# Fitting a minibinder to a basic, partly greasy surface

This site on an MmcQ/YjbR family DNA-binding protein from Nocardioides pantholopis mixes arginines and lysine with exposed nonpolar side chains. A binder must cover the greasy parts without stranding charges or backbone polar groups away from water. All structures and outcomes here are computed, and none has been tested experimentally.

Target sequence: MAVLDDIRPLGGELERSYEVYVRGRLKFRVGQLVYVAMSIDERTMGFAFPREERAALVASEPEKFAMPSTSDLRFHWVHADLAALDRAEARELVIDAWRLVVPQKLSRAYDLAHPLGPG

Starting binder, a helical protein of 84 residues: GLFYSEYFDYSKEFYELVDKVIKILEKEAENVTTEEEYDKIFDKIVEKYAKEQGFSEEDADYFLRRIGSGMEDFKEKKQELWNQ

Here is the predicted structure of the unmutated complex.
Amino acid sequence: MAVLDDIRPLGGELERSYEVYVRGRLKFRVGQLVYVAMSIDERTMGFAFPREERAALVASEPEKFAMPSTSDLRFHWVHADLAALDRAEARELVIDAWRLVVPQKLSRAYDLAHPLGPG
Amino acid sequence: GLFYSEYFDYSKEFYELVDKVIKILEKEAENVTTEEEYDKIFDKIVEKYAKEQGFSEEDADYFLRRIGSGMEDFKEKKQELWNQ
């Protein structure tokens, strides 16, 4: 069972990443591009995820993942219930979301600095 | 190109265009009363400027996402009003 504190350090540790609150909701950004957004109760994690693979993910694990709102379908975006994830799983999803919003060279540099994975 | 990318390394001019489009959207969507109406205005305006610049599919996708992020606060504020 994952909680916000399992992923929150990544929001400041990943290169070019920072935290911001927008109308009381915690977001992780690179520049102005949001790649993680928490619900107000901090139980649901919205995160960047390829929209072409999203429906299959939700169908395969509906207790973990849900489709975003209709207006967000045009974005690479999906929702997860943090409590349905374990810590390692939640952290891996955040790092993969960050990869979608940074240049490939930064994603590869992360892999070289973390050969055993995100930890 | 004028706005170039090489994996998301866009120019100052690209981000100036993003900021311009966000301001236009805030003005054009100021009085909308539904999420559907907002989404139509958003998609119309973003697509217009992406086509005008001749963006590749990849550049147009990044442009869309960047504007979407910049509109977050505006949209969330409006949604509170629409749901009343």

Each step modifies the running best, initially this starting design.

## Step 1. E35Q, F42L, E80D

Together, E35Q, F42L and E80D are predicted to fall far short of the start, leaving no reliable bound structure. Originally, E35 hydrogen-bonds to target S71, F42 rests on target R74 and F75, and E80 pairs with target R23. All three contacts change at once, so none can be blamed individually.

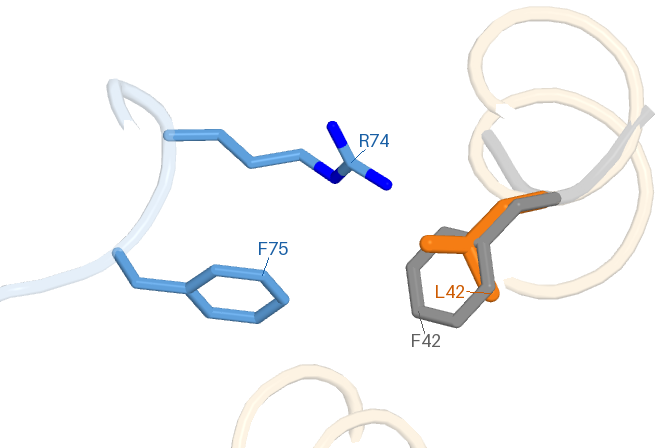
F42L, overlaid on the earlier pose beside target R74 and F75, with the old side chain gray, the new one orange and target residues blue. Only one of the repeated predictions is pictured each time, with dashes for its possible hydrogen bonds; a bond that most other predictions lack is treated as absent in the text.

## Step 2. R66N

R66N is predicted to help binding and is carried forward. In helix 4, the arginine lies against target Q32 and L33, whereas asparagine touches only L33. The gain may come from removing a positive charge near a basic surface.

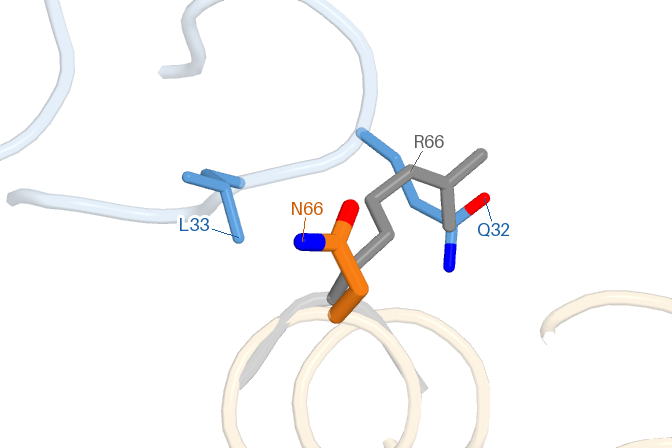
R66N beside target Q32 and L33.

## Step 3. E58S

With E58S, predicted binding is essentially unaffected. Neither side chain at this helix 4 position makes lasting contact with the target, and the running best stands.

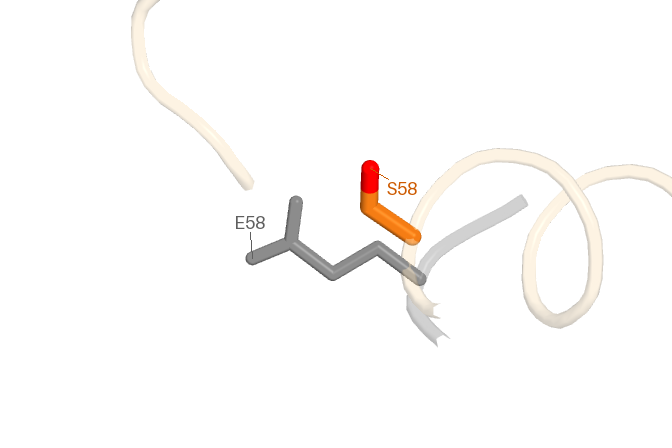
E58S, with no target residue close enough to draw.

## Step 4. K12E, L64F, R65V

The K12E, L64F, R65V variant shows greatly improved predicted binding and becomes the running best. F64 offers a ring to target R74 and F75, where leucine sat. V65 meets target H76, giving up the arginine's hydrogen bond to the backbone of target L100. Position 12 has no steady partner either way.

The pose shifts, bringing binder D9 onto target P103 and Q104, and binder Y10 onto target L33. Better packing and the loss of two positive charges could both contribute.

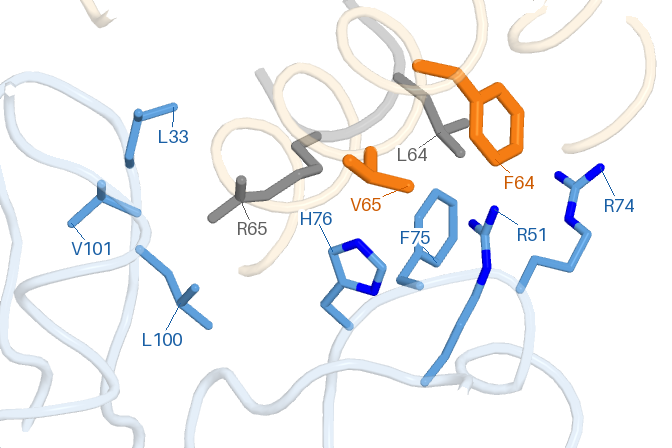
R65V and L64F near target R74, F75, H76 and L100.

## Step 5. D61S, F64L, S69F

D61S, F64L and S69F are predicted to underperform the running best by a wide margin. S61 reduces a salt bridge with target R51 to a hydrogen bond, and L64 keeps target F75 but loses R74. F69 reaches target A48, H76, W77 and V101, yet lacks the serine hydroxyl that bonds to the backbone of target V34. Extra nonpolar contact apparently cannot offset the combined losses.

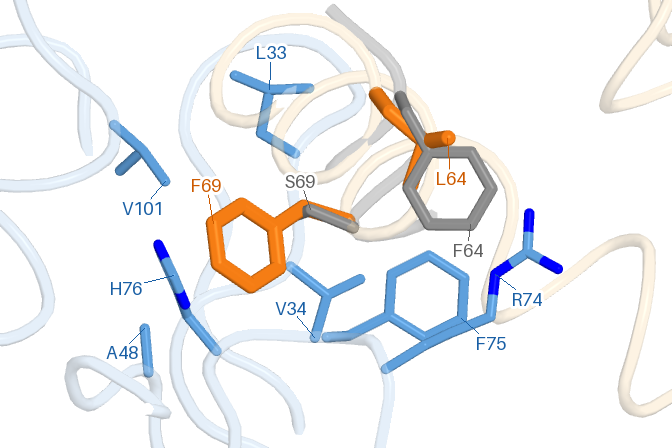
S69F and F64L near target L33, V34, R74 and F75.

## Step 6. E57K, D59E, Y62F

The combination E57K, D59E, Y62F is predicted to help binding, and all three are kept. None of these helix 4 positions holds a target contact before or after. Binder E72 gains packing against target K27, but the contacts do not really explain the improvement.

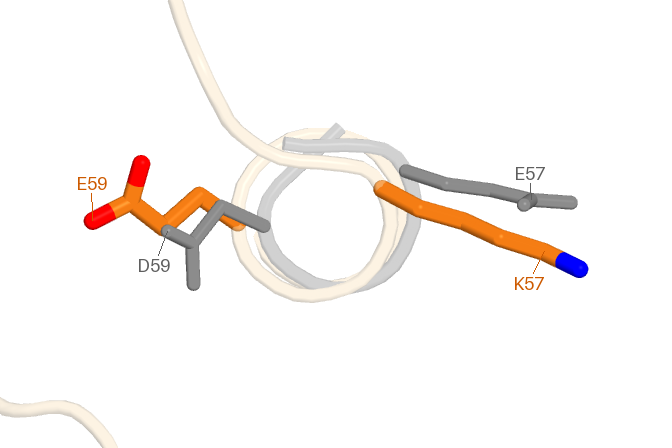
E57K and D59E, with no target residue close enough to draw.

## Step 7. F8W, Y15I, Q79L

With F8W, Y15I and Q79L, predicted binding suffers badly, and no convincing complex forms. F8 only grazed the target, and Q79 hydrogen-bonded to target S71. Y15, in helix 2, is the likeliest loss: it lies against target R16, V30, L33 and P103 and bonds to the backbone of V101. Isoleucine has neither its reach nor its hydroxyl.

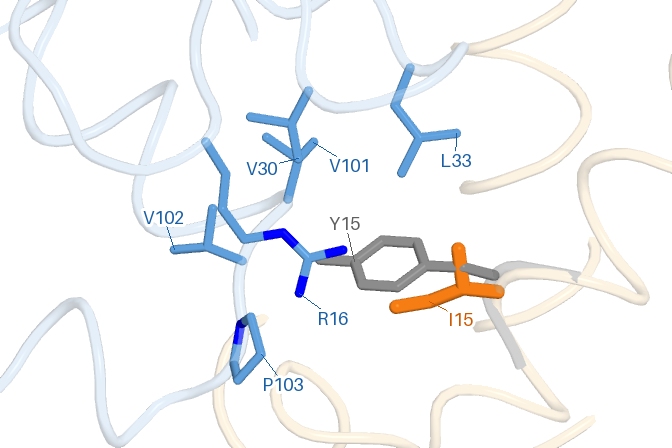
Y15I, overlaid on the earlier pose near target R16, V30, L33, V101 and P103.

## Step 8. V65T, S69N, E76Q

The V65T, S69N, E76Q variant shows sharply reduced predicted binding. T65 adds a hydrogen bond to the backbone of target H76, but N69 loses both of the serine's bonds to target V34. Q76 forfeits salt bridges with target R23, R25 and K27, a cluster better suited to a carboxylate than a neutral amide.

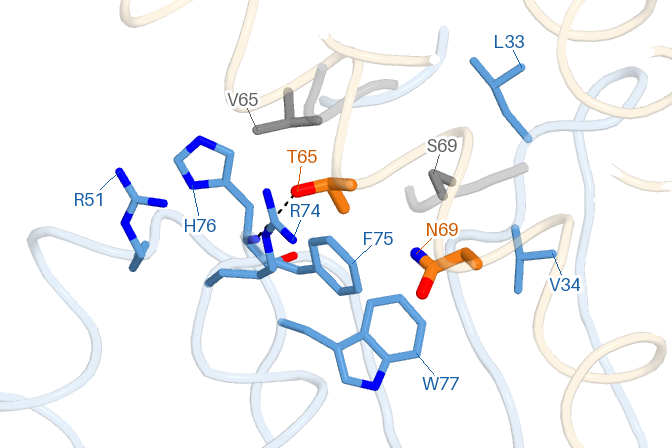
S69N and V65T near target V34, F75, H76 and W77.

## Step 9. E6Y, E35D, E72T

E6Y, E35D and E72T roughly match the running best in predicted binding and are not kept. Y6 just brushes target Q104, D35 lets go of target S71, and T72 keeps target V34 while losing the salt bridge to K27. Those lost contacts seem dispensable, perhaps in the last case because binder D73 and E76 also pair with that lysine.

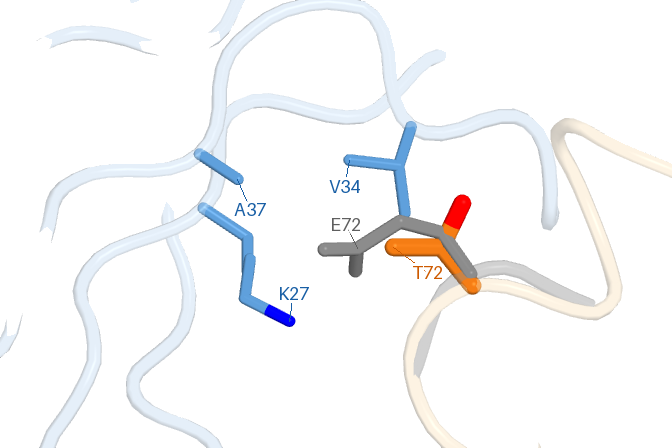
E72T near target K27, V34 and A37.

## Step 10. D39K

D39K is predicted to hurt binding severely, with no dependable pose remaining. The aspartate in helix 3 forms a salt bridge with target R74, so lysine presumably turns attraction into repulsion.

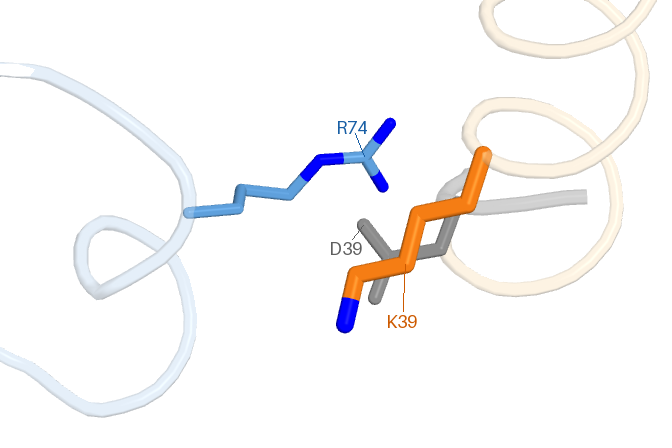
D39K beside target R74.

## Step 11. F64Q

With F64Q, predicted binding collapses, and the binder cannot be placed reliably. The phenylalanine lies against target R74 and F75. Leucine here supported a complex in earlier designs, which suggests a need for nonpolar surface that glutamine cannot meet.

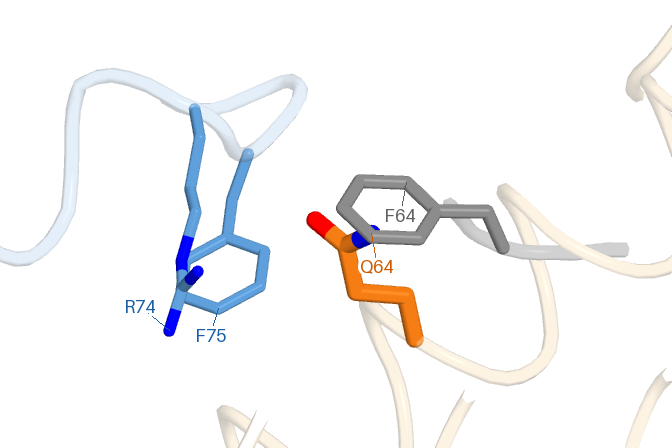
F64Q beside target R74 and F75.

## Step 12. D9L

The D9L variant shows much weaker predicted binding. This loop aspartate sits against target P103 and Q104 and hydrogen-bonds to the Q104 backbone, while leucine holds no contact. Binder Y10 also slips from target L100 and V101 toward Q104, so the aspartate probably keeps the loop in register.

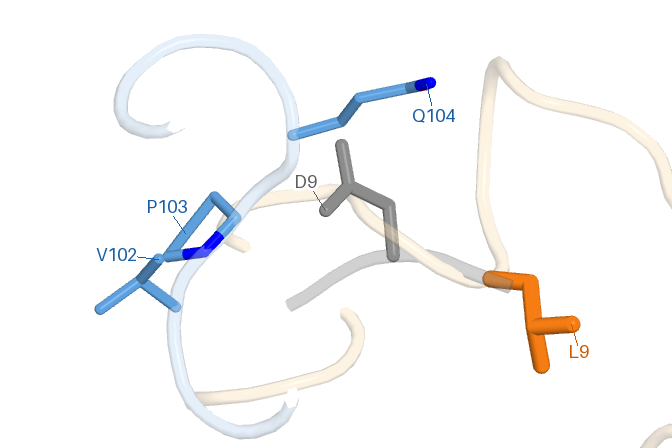
D9L near target V102, P103 and Q104.

## Step 13. Y10E, E35H, D73M

Y10E, E35H and D73M are predicted to trail the running best badly, giving no credible complex. Y10 covered target L100 through P103 and bonded to the L100 backbone, while D73 paired with target K27 and R29. The set thus puts charge on a greasy patch and removes it from a basic one. Losing E35's bond to target S71 probably matters less, given step 9.

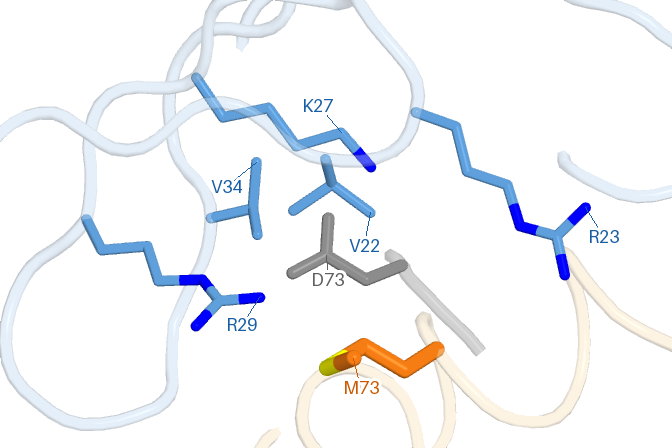
D73M near target V22, R23, K27 and R29.

## Step 14. L2R, Y15F, E35R

L2R, Y15F and E35R together are predicted to hurt binding greatly. The pose shifts: position 2 leaves target R99 for E89 and L93, and R35 scarcely reaches target S71. F15 still meets target L33 and P103 but cannot hydrogen-bond to the backbone of V101, and binder D9 and Y10 lose their side-chain bonds to the target backbone too. The missing hydroxyl is a plausible cause, though it is not tested alone.

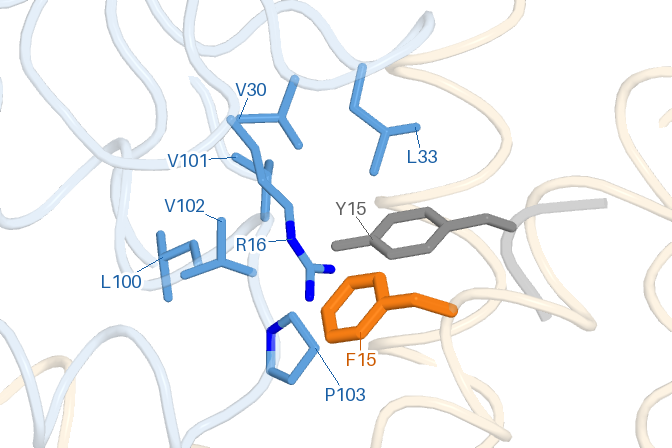
Y15F near target R16, L33, V101 and P103.

## Step 15. Y4H, Y7L, Y15L

With Y4H, Y7L and Y15L, predicted binding suffers. The two helix 1 tyrosines only skimmed target H76 and Q104, and their replacements make no steady contact. L15 gives up all of the tyrosine's contacts, probably the larger cost, and binder E12 loses the salt bridge it makes with target R16 in the running best.

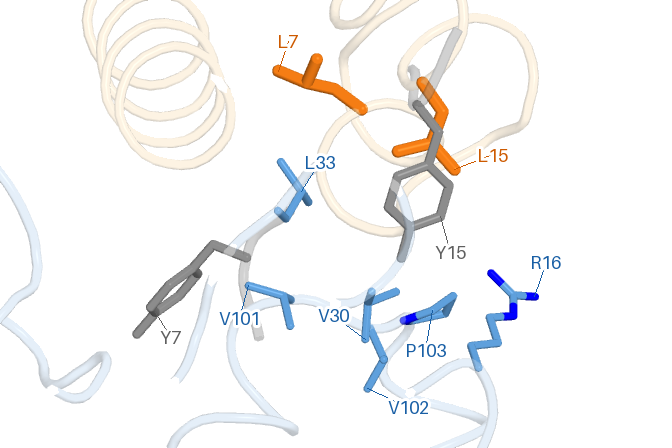
Y15L and Y7L, with target R16, V30, L33, V101 and P103.

## Step 16. G70H

The G70H variant shows far poorer predicted binding and no trustworthy pose. The glycine, in helix 4, lightly touches target Q32 and L33. The helix probably passes too close here to accommodate an imidazole ring.

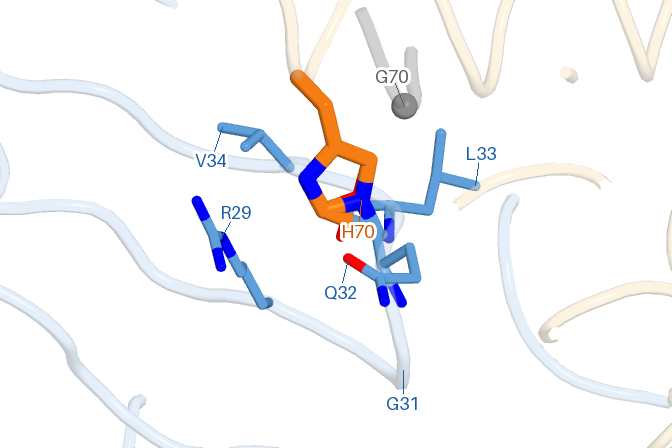
G70H near target R29, G31, Q32 and L33.

## Step 17. G1A, E12Y, S69A

G1A, E12Y and S69A are predicted to underperform the running best heavily. Position 1 loses a faint contact with target E53, and Y12 gives up the salt bridge to target R16. A69 preserves the main-chain bond to target V34 but loses the side-chain one. Either polar loss could be responsible.

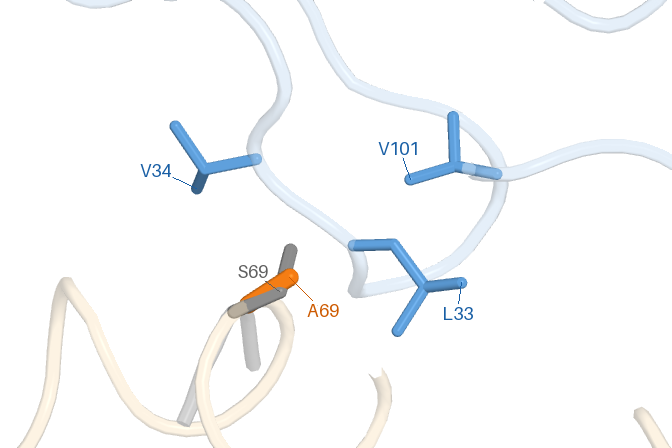
S69A near target L33, V34 and V101.

## Step 18. E6P

E6P is predicted to be about neutral for binding and is not kept. Neither residue engages the target, and helix 1 apparently tolerates proline here.

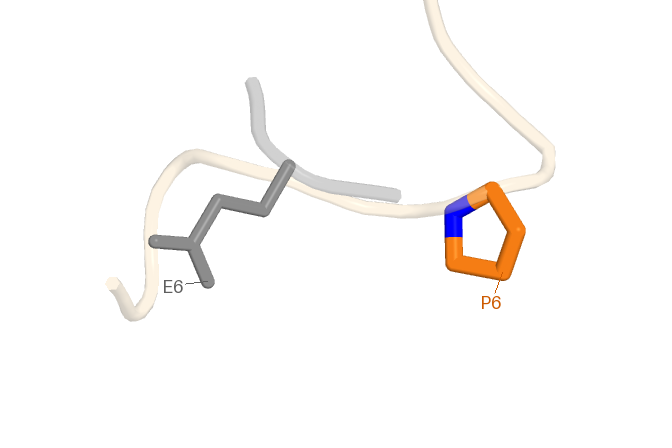
E6P, with the old binder overlaid on the new pose and no target residue close enough to draw.

## Step 19. D43Q

With D43Q, predicted binding suffers severely, and no reliable complex remains. D43 joins D39 on helix 3 in pairing with target R74. Glutamine can still hydrogen-bond, so the negative charge appears to be what counts.

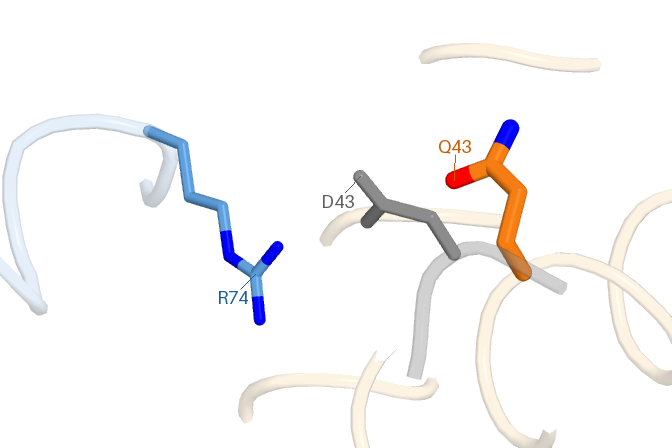
D43Q beside target R74.

## The final design

The best design overall comes from step 6 and carries K12E, E57K, D59E, Y62F, L64F, R65V and N66 from the R66N replacement. Its interface is confidently modelled, and it is predicted to bind far better than the start.

Final sequence: GLFYSEYFDYSEEFYELVDKVIKILEKEAENVTTEEEYDKIFDKIVEKYAKEQGFSKEEADFFFVNIGSGMEDFKEKKQELWNQ

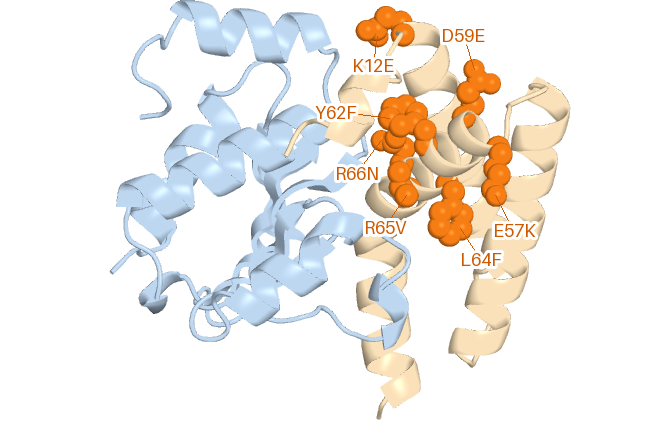
The final complex, with the target pale blue, the binder pale orange and side chains that differ from the start as orange spheres.

## What this target wants

The predictions favor carboxylates facing the target's basic residues, most clearly binder D39 and D43 at target R74. Evidence from combined replacements also supports acids at binder positions 12, 61, 73 and 76, facing target R16, R51 and the cluster of R23, R25, K27 and R29.

They favor a nonpolar side chain at binder position 64, with phenylalanine in the best design, against target R74 and F75. Valine at 65 and asparagine at 66 accompany it in place of arginines. Binder D9, Y10, Y15 and S69 combine close packing with hydrogen bonds to the target backbone, although only D9 is tested alone.

The changes to avoid are neutralizing or reversing the acids at target R74, making binder position 64 polar, crowding binder G70, and trading those backbone-bonding side chains for purely greasy ones. Binder positions 6 and 58 look the most forgiving.